Engineer: The starting design is a 64-residue minibinder against TssI/VgrG, a type VI secretion system tip protein.

Target: MANSTGLQFTVKVGALPASTFAVVDFQLSEALNQPFALSLNLASALPDVDFGAVLDQPCELMVWYEGILQRRVSGIVSAFAQGDTGFRRTRYQADVRPALWRLGLRTNARIFQAQKPETIIGTLLEESGITDYAFALRHDHAPREYCVQYRESDLAFITRLAAEEGLYFFHEFEEGKHRVVFAD

Starting design: MKKTITAREPMSPEMVALLLAFLRVPILTSKEERKKLLEKYDEIISSSDDDDDDDSDLEVEFED

The two are predicted to dock like this:
């Protein structure tokens, strides 16, 4: 098979030089109402990449065709593992997830009163430092007299509230954006 | 609905075109448009003509 198709995968992780990792392969899973999951198999000339320089750091996969960026997937490294060390290369594996995934790590109990669903969702996103989000709503979503989060993660709560309101969510990565969108 | 794409290099030109198309298809794309892309994928695999295709560089799966 000819290697002259012009296809290229690149990855950038945190503050590490862009040359640190080469992409061997990737698996990207996307579904409505779930954080995406990106699994990367990587190779590096470095046998001792510092886990602290990778875990919880921004990570961006880019797909290029003939030197033109075709697709971007951006997130944070949720898991990182060192694999086999060959003669010149060491293999690594990274899991990458959206910032939204972090809301699954915190459990709360609280009541929201007289607020629209999108306001409640926006509040939880902002609390977690997520400012790149959007609502694409075609219908009016009335304020909830009472909306209760009870011993569930912020992510489970947002997911349940969105479902109750007939909203779905997904991520966009266009033009340097890594944005969660809630739509009806 | 869940879309899973697995990709590795190197890749044939036909598979590159499919990869880029599958990457761009939103999850809410109509079943008809997904079916058309999957038909193109199946045609390329079938044109290998009963060969063992153990070395697929592109795998795509849709789940409910």
């Amino acid at each position: 098979m000819a290697n002259s198709t012009g296809l290229q995968f690149t990855v950038k992780v945190g503050a590490l030089p862009a040359s640190t990792f080469a992409v061997v392969d990737f698996q990207l899973s996307e579904a409505l109402n779930q954080p995406f999951a990106l699994s990367l198999n990587l190779a590096s000339a470095l046998p001792d990449v510092d886990f602290g320089a990778v875990l919880d750091q921004p990570c961006e996969l880019m797909v290029w065709y003939e030197g033109i960026l075709q697709r971007r997937v951006s997130g944070i490294v949720s898991a990182f593992a060192q694999g086999d060390t060959g003669f010149r290369r060491t293999r690594y594996q990274a899991d990458v997830r959206p910032a939204l995934w972090r809301l699954g790590l915190r459990t709360n109990a609280r009541i929201f009163q007289a607020q629209k669903p999108e306001t409640i969702i926006g509040t939880l996103l902002e609390e977690s430092g997520i400012t790149d989000y959007a609502f694409a709503l075609r219908h009016d979503h009335a304020p909830r007299e009472y909306c209760v989060q009870y011993r569930e993660s912020d992510l489970a709560f947002i997911t349940r509230l969105a479902a109750e309101e007939g909203l779905y969510f997904f991520h966009e990565f266009e033009e340097g954006k890594h944005r969660v969108v809630f739509a009806d | 609905m869940k879309k899973t794409i697995t990709a590795r290099e190197p890749m044939s030109p036909e598979m590159v075109a499919l990869l880029l198309a599958f990457l761009r298809v939103p999850i809410l794309t109509s079943k008809e448009e997904r079916k058309k892309l999957l038909e193109k994928y199946d045609e390329i695999i079938s044109s290998s003509d009963d060969d063992d295709d153990d070395d697929s560089d592109l795998e795509v799966e849709f789940e409910d």

How does it sit?

Analyst: Its first strand pairs with a target strand, with binder Lys3, Ile5 and Ala7 making backbone hydrogen bonds to target Glu30, Leu28 and Phe26. Its first helix lies across target Leu7, Phe9, Val63, Tyr65 and Gln70, and the following loop reaches target Leu32. All structures and outcomes here are computed, and none is measured. Each trial is compared with the template, the best design so far.

Engineer: What about lysine 2 to isoleucine with isoleucine 27 to leucine?

Analyst: The pair is predicted to bind better and becomes the template. Binder position 2 still rests on target Ala31, and loop position 27 on target Glu30, Ala31 and Leu32. A better nonpolar fit is plausible, but neither edit is isolated.

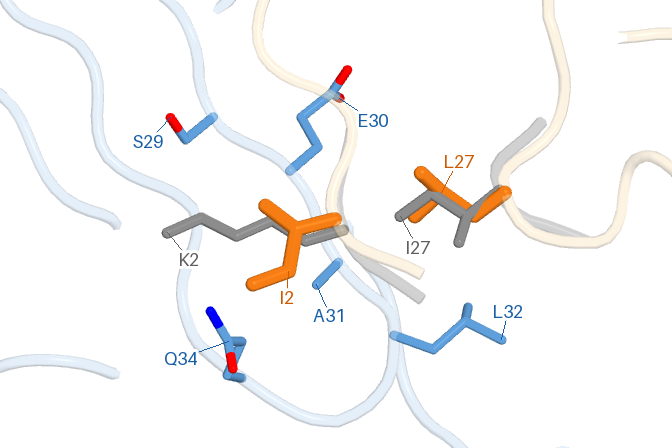
Lysine 2 to isoleucine and isoleucine 27 to leucine near target Glu30, Ala31 and Leu32, with old side chains gray, new ones orange and target residues blue. Here and below, any dashes link polar atoms that lie close in one sampled model; a bond that most other predictions lack is treated as absent in the text.

Engineer: And leucine 20 to isoleucine with leucine 28 to aspartate?

Analyst: These are predicted to boost binding, and both carry forward. Binder Ile20, in the helix, keeps its contacts with target Tyr65 and Gln70. Binder Asp28 gives up target Tyr168 and only grazes target Leu32, so the contacts don't explain the gain.

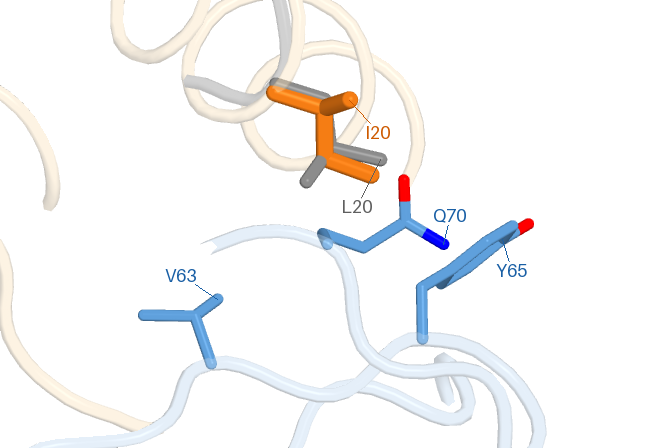
Leucine 20 to isoleucine near target Val63, Tyr65 and Gln70.

Engineer: Isoleucine 20 to valine, plus arginine 24 to histidine?

Analyst: That is predicted to be neutral, so the template stays. The smaller valine still reaches target Tyr65 and Gln70. Histidine touches Gln70 without arginine's hydrogen bond, suggesting that bond is dispensable.

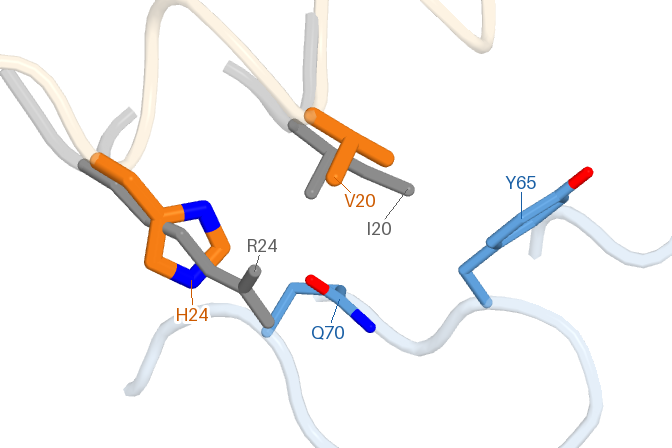
Isoleucine 20 to valine and arginine 24 to histidine near target Tyr65 and Gln70.

Engineer: How about lysine 3 to glutamate and arginine 8 to methionine?

Analyst: This is expected to be a weaker binder and is dropped. The template's salt bridges from binder Lys3 to target Glu30 and binder Arg8 to target Asp25 disappear, as does binder Glu9's hold on target Phe9. New contacts, including a bridge from binder Arg34 to Glu30, apparently don't compensate. Placing an acid beside Glu30 may contribute.

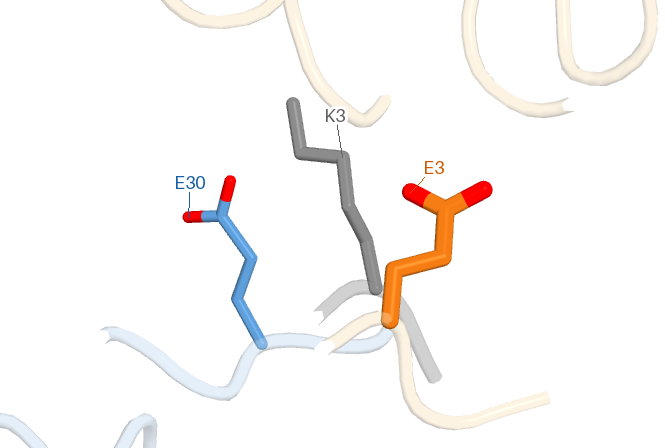
Lysine 3 to glutamate beside target Glu30.

Engineer: Lysine 3 to tyrosine, with aspartate 28 to leucine?

Analyst: The model makes this far less likely to bind, and it is discarded. Tyrosine replaces the salt bridge to target Glu30 with a hydrogen bond, and binder Arg8 loses its bridge to target Asp25. Binder Leu28 regains its packing on target Leu32 and Tyr168, so restored contacts are no guarantee. Either edit could be responsible.

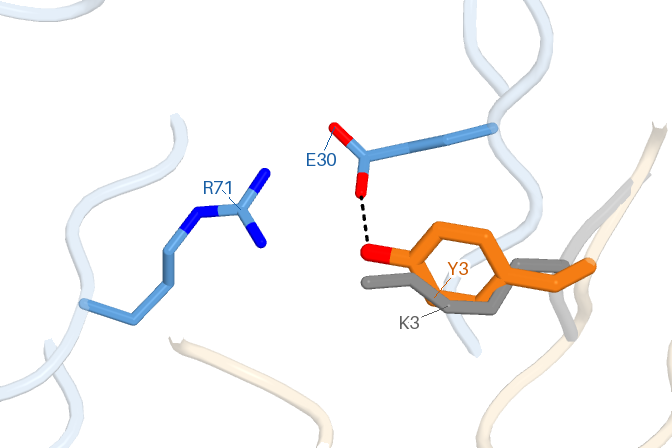
Lysine 3 to tyrosine near target Glu30 and Arg71.

Engineer: What do alanine 7 to methionine and arginine 24 to threonine do?

Analyst: They are predicted to diminish binding sharply and aren't kept. Methionine retains the contacts with target Phe9 and Phe26 and adds Asp25, but binder Arg8 loses its salt bridge and binder Glu9 leaves Phe9. The bulkier side chain may crowd this end of the strand. Threonine also nearly loses target Gln70, so the cause is uncertain.

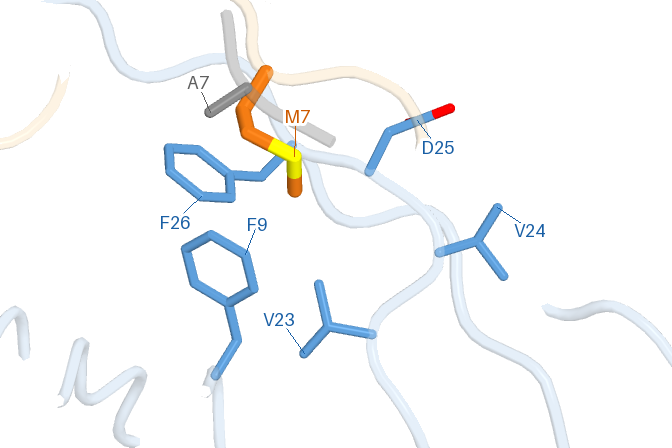
Alanine 7 to methionine near target Phe9, Asp25 and Phe26.

Engineer: Valine 25 to leucine and aspartate 57 to proline?

Analyst: These are predicted to be beneficial and enter the template. Both sit in binder loops without lasting target contact, so any effect may come through the binder's own shape. Binder Arg8's bridge to target Asp25 disappears here too, so it seems unnecessary.

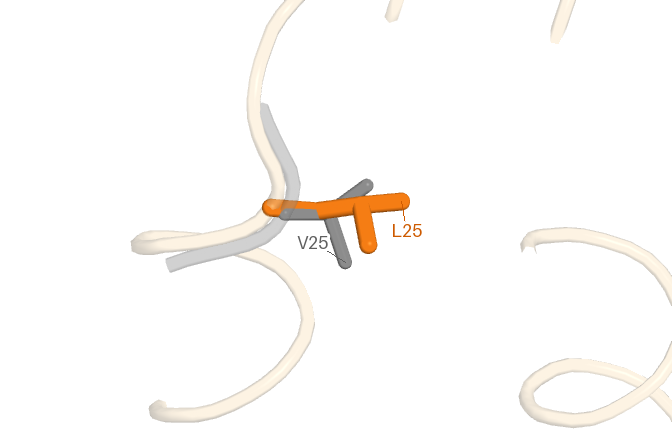
Valine 25 to leucine, with no target residue close enough to draw.

Engineer: Lysine 3 to isoleucine, together with valine 16 to isoleucine?

Analyst: Predicted binding is about the same, and the template stands. Binder Ile3 loses the salt bridge to target Glu30 but packs against it, keeps the backbone bond and removes a positive charge near target Arg71. Those effects may balance. Binder Ile16, in the helix, meets target Leu7 and Tyr65 as valine does.

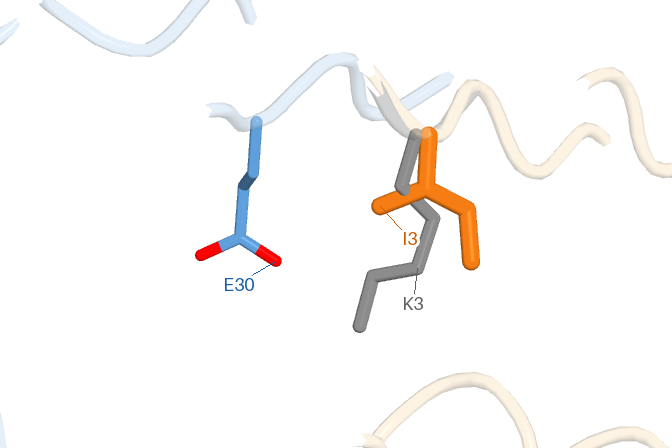
Lysine 3 to isoleucine beside target Glu30.

Engineer: Valine 16 to isoleucine with tyrosine 41 to glutamine?

Analyst: This is predicted to be neutral and is left out. Binder Ile16 adds a contact with target Thr5, to no evident benefit. Position 41, in the binder's second helix, stays off the interface.

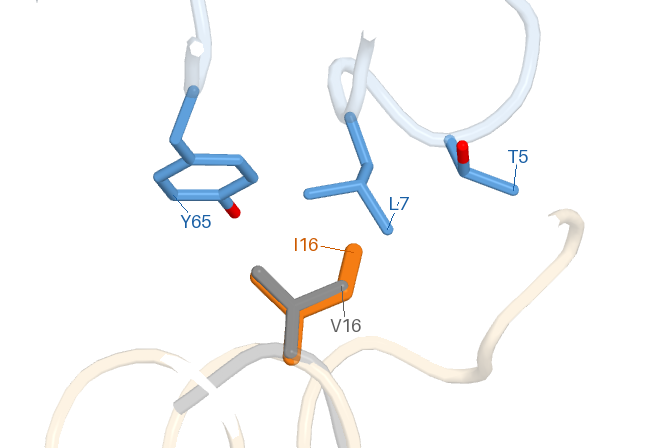
Valine 16 to isoleucine near target Thr5, Leu7 and Tyr65.

Engineer: And valine 16 to isoleucine with glutamate 59 to arginine?

Analyst: The model finds it about as likely to bind, so the template remains. Binder Ile16 keeps target Leu7 and Tyr65, and the charge reversal falls in the binder's second strand, without steady target contact.

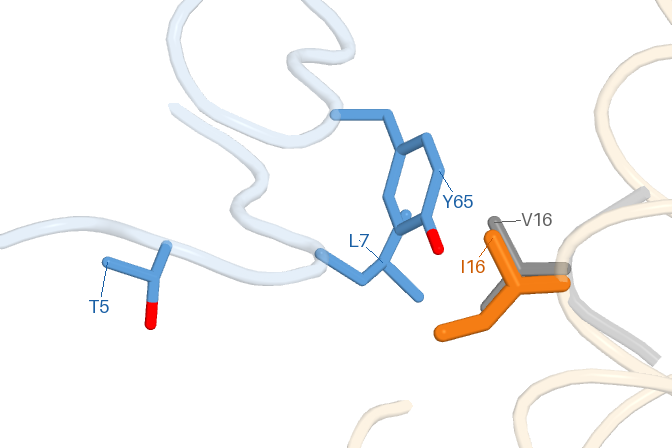
Valine 16 to isoleucine, with target Thr5, Leu7 and Tyr65.

Engineer: Valine 16 to isoleucine with serine 46 to alanine?

Analyst: No real change in binding is predicted, and neither is kept. Binder position 46, in the second helix, has no regular target partner. Isoleucine's extra carbon seems to add little against target Leu7 and Tyr65.

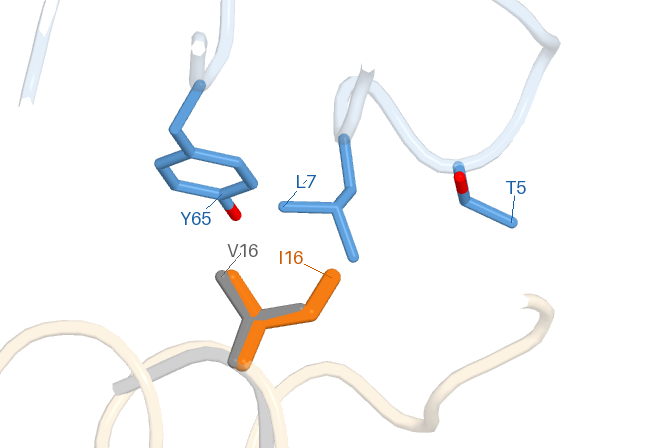
Valine 16 to isoleucine beside target Thr5, Leu7 and Tyr65.

Engineer: What about isoleucine 20 to asparagine and leucine 23 to glutamate?

Analyst: The pair is predicted to bind far worse and is rejected. The model cannot place it reliably, so its contacts are unknown. In the template, binder Ile20 covers target Tyr65 and Gln70, while binder Leu23 lies against target Val63 and Arg71, bonding to Arg71 through its backbone. Polar replacements probably spoil this largely nonpolar packing.

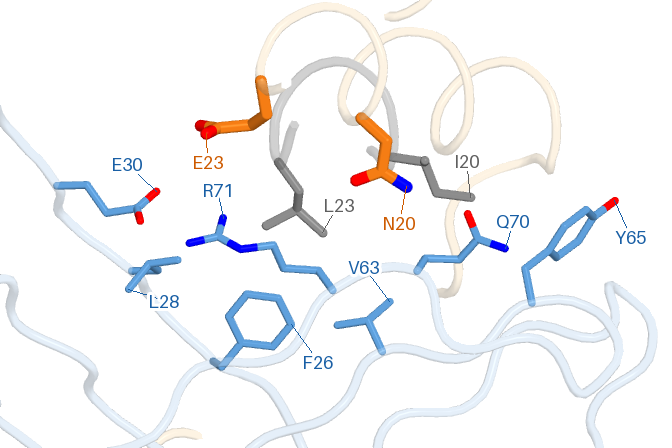
Isoleucine 20 to asparagine and leucine 23 to glutamate, overlaid on the template's pose near target Val63, Tyr65, Gln70 and Arg71.

Engineer: Lysine 3 to alanine and arginine 8 to leucine?

Analyst: This is expected to be a much weaker binder and is set aside. Binder Ala3 keeps only the backbone bond to target Glu30, with neither lysine's charge nor isoleucine's packing. Binder Leu8 still touches target Asp25, but a nonpolar group may suit that acid poorly. The two effects can't be separated.

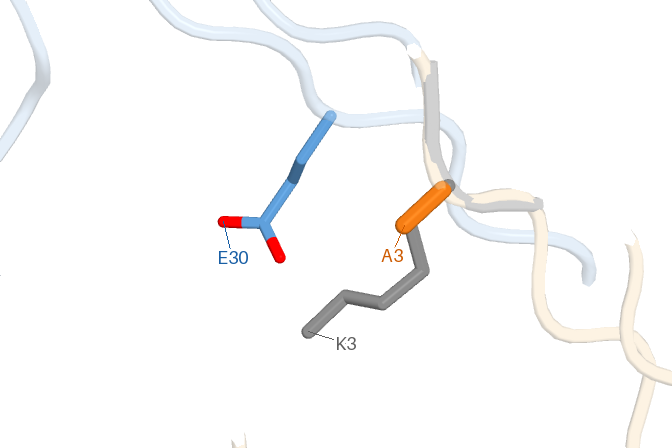
Lysine 3 to alanine beside target Glu30.

Engineer: Glutamate 9 to histidine, with valine 16 to alanine?

Analyst: These are predicted to be neutral, leaving the template unchanged. In the binder loop, histidine still touches target Phe9 but loses target Leu7 and the bond to Phe9's backbone. Even alanine at binder position 16 reaches target Leu7 and Tyr65.

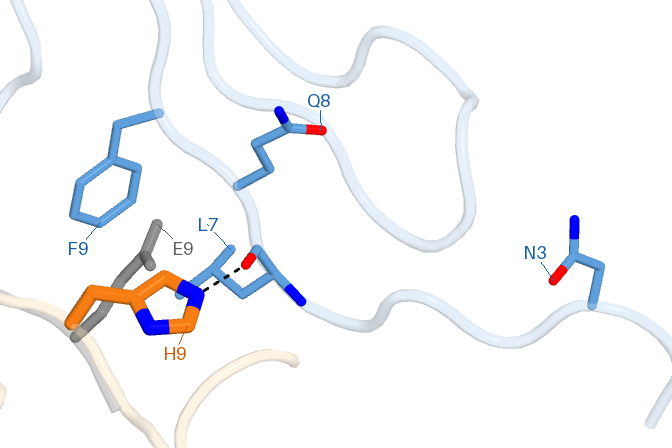
Glutamate 9 to histidine near target Leu7, Gln8 and Phe9.

Engineer: Glutamate 9 to leucine and serine 12 to glutamine?

Analyst: Binding is predicted to stay level, so neither carries forward. Binder Leu9 lies on target Leu7 and Phe9 without the hydrogen bond, which again appears optional. Binder position 12 only brushes target Thr5 either way.

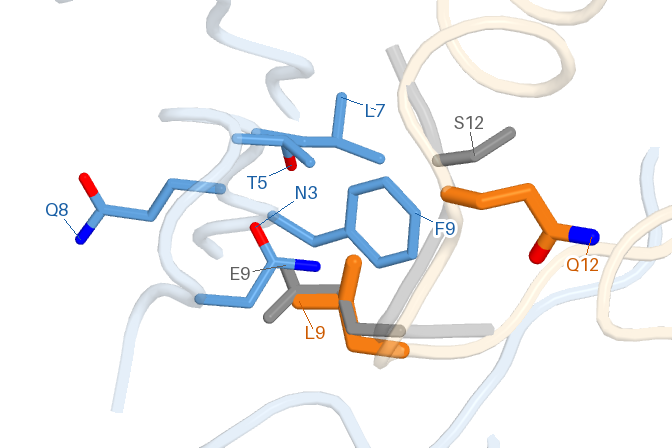
Glutamate 9 to leucine and serine 12 to glutamine near target Thr5, Leu7 and Phe9.

Engineer: Threonine 4 to aspartate and leucine 23 to glycine?

Analyst: They are predicted to be strongly deleterious and are dropped. No dependable pose emerges. In the template, binder Thr4 touches target Gln27 and hydrogen-bonds to target Ser29, and aspartate favors strands less. Glycine removes the side chain covering target Val63 and may loosen the helix. Either could matter.

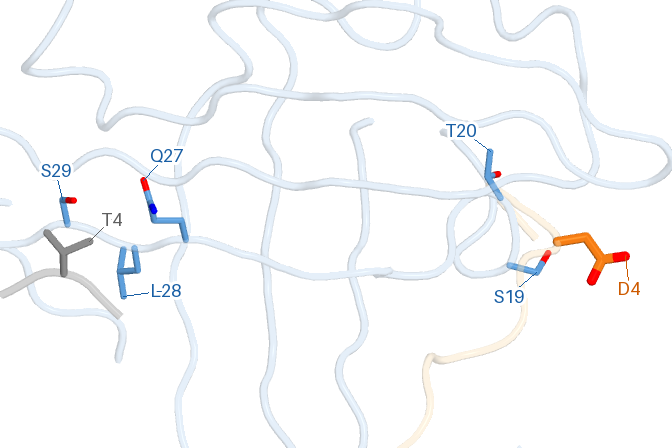
Threonine 4 to aspartate, overlaid on the template's pose near target Gln27, Leu28 and Ser29.

Engineer: Which design is best overall?

Analyst: The template carrying Ile2, Ile20, Leu25, Leu27, Asp28 and Pro57. It is predicted to bind far better than the start, with a confidently modelled interface.

Final design: MIKTITAREPMSPEMVALLIAFLRLPLDTSKEERKKLLEKYDEIISSSDDDDDDDSPLEVEFED

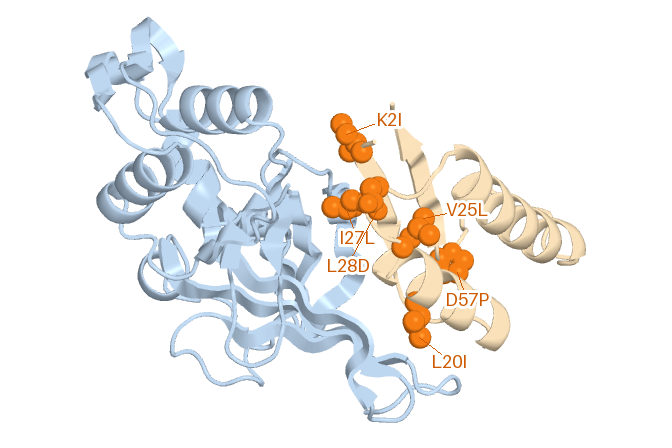
The final complex, with the target pale blue, the binder pale orange and side chains that differ from the start as orange spheres.

Engineer: What does this target want?

Analyst: The predictions favor a binder strand paired with target Phe26, Leu28 and Glu30, keeping threonine at 4, a small side chain at 7, and lysine or isoleucine at 3. Beside it, they favor nonpolar helix residues: Leu19 on target Leu7 and Phe9, isoleucine or valine at 20 on target Tyr65, and Leu23 on target Val63. Binder Ile2 and Leu27 cover the target loop around Ala31, while binder positions 9 and 16 appear tolerant.

Since every edit comes paired, the warnings are tentative. The predictions disfavor polar residues at binder positions 20 and 23, glycine at 23, aspartate at 4, methionine at 7, nonpolar replacements for Arg8, and glutamate, tyrosine or alanine at 3.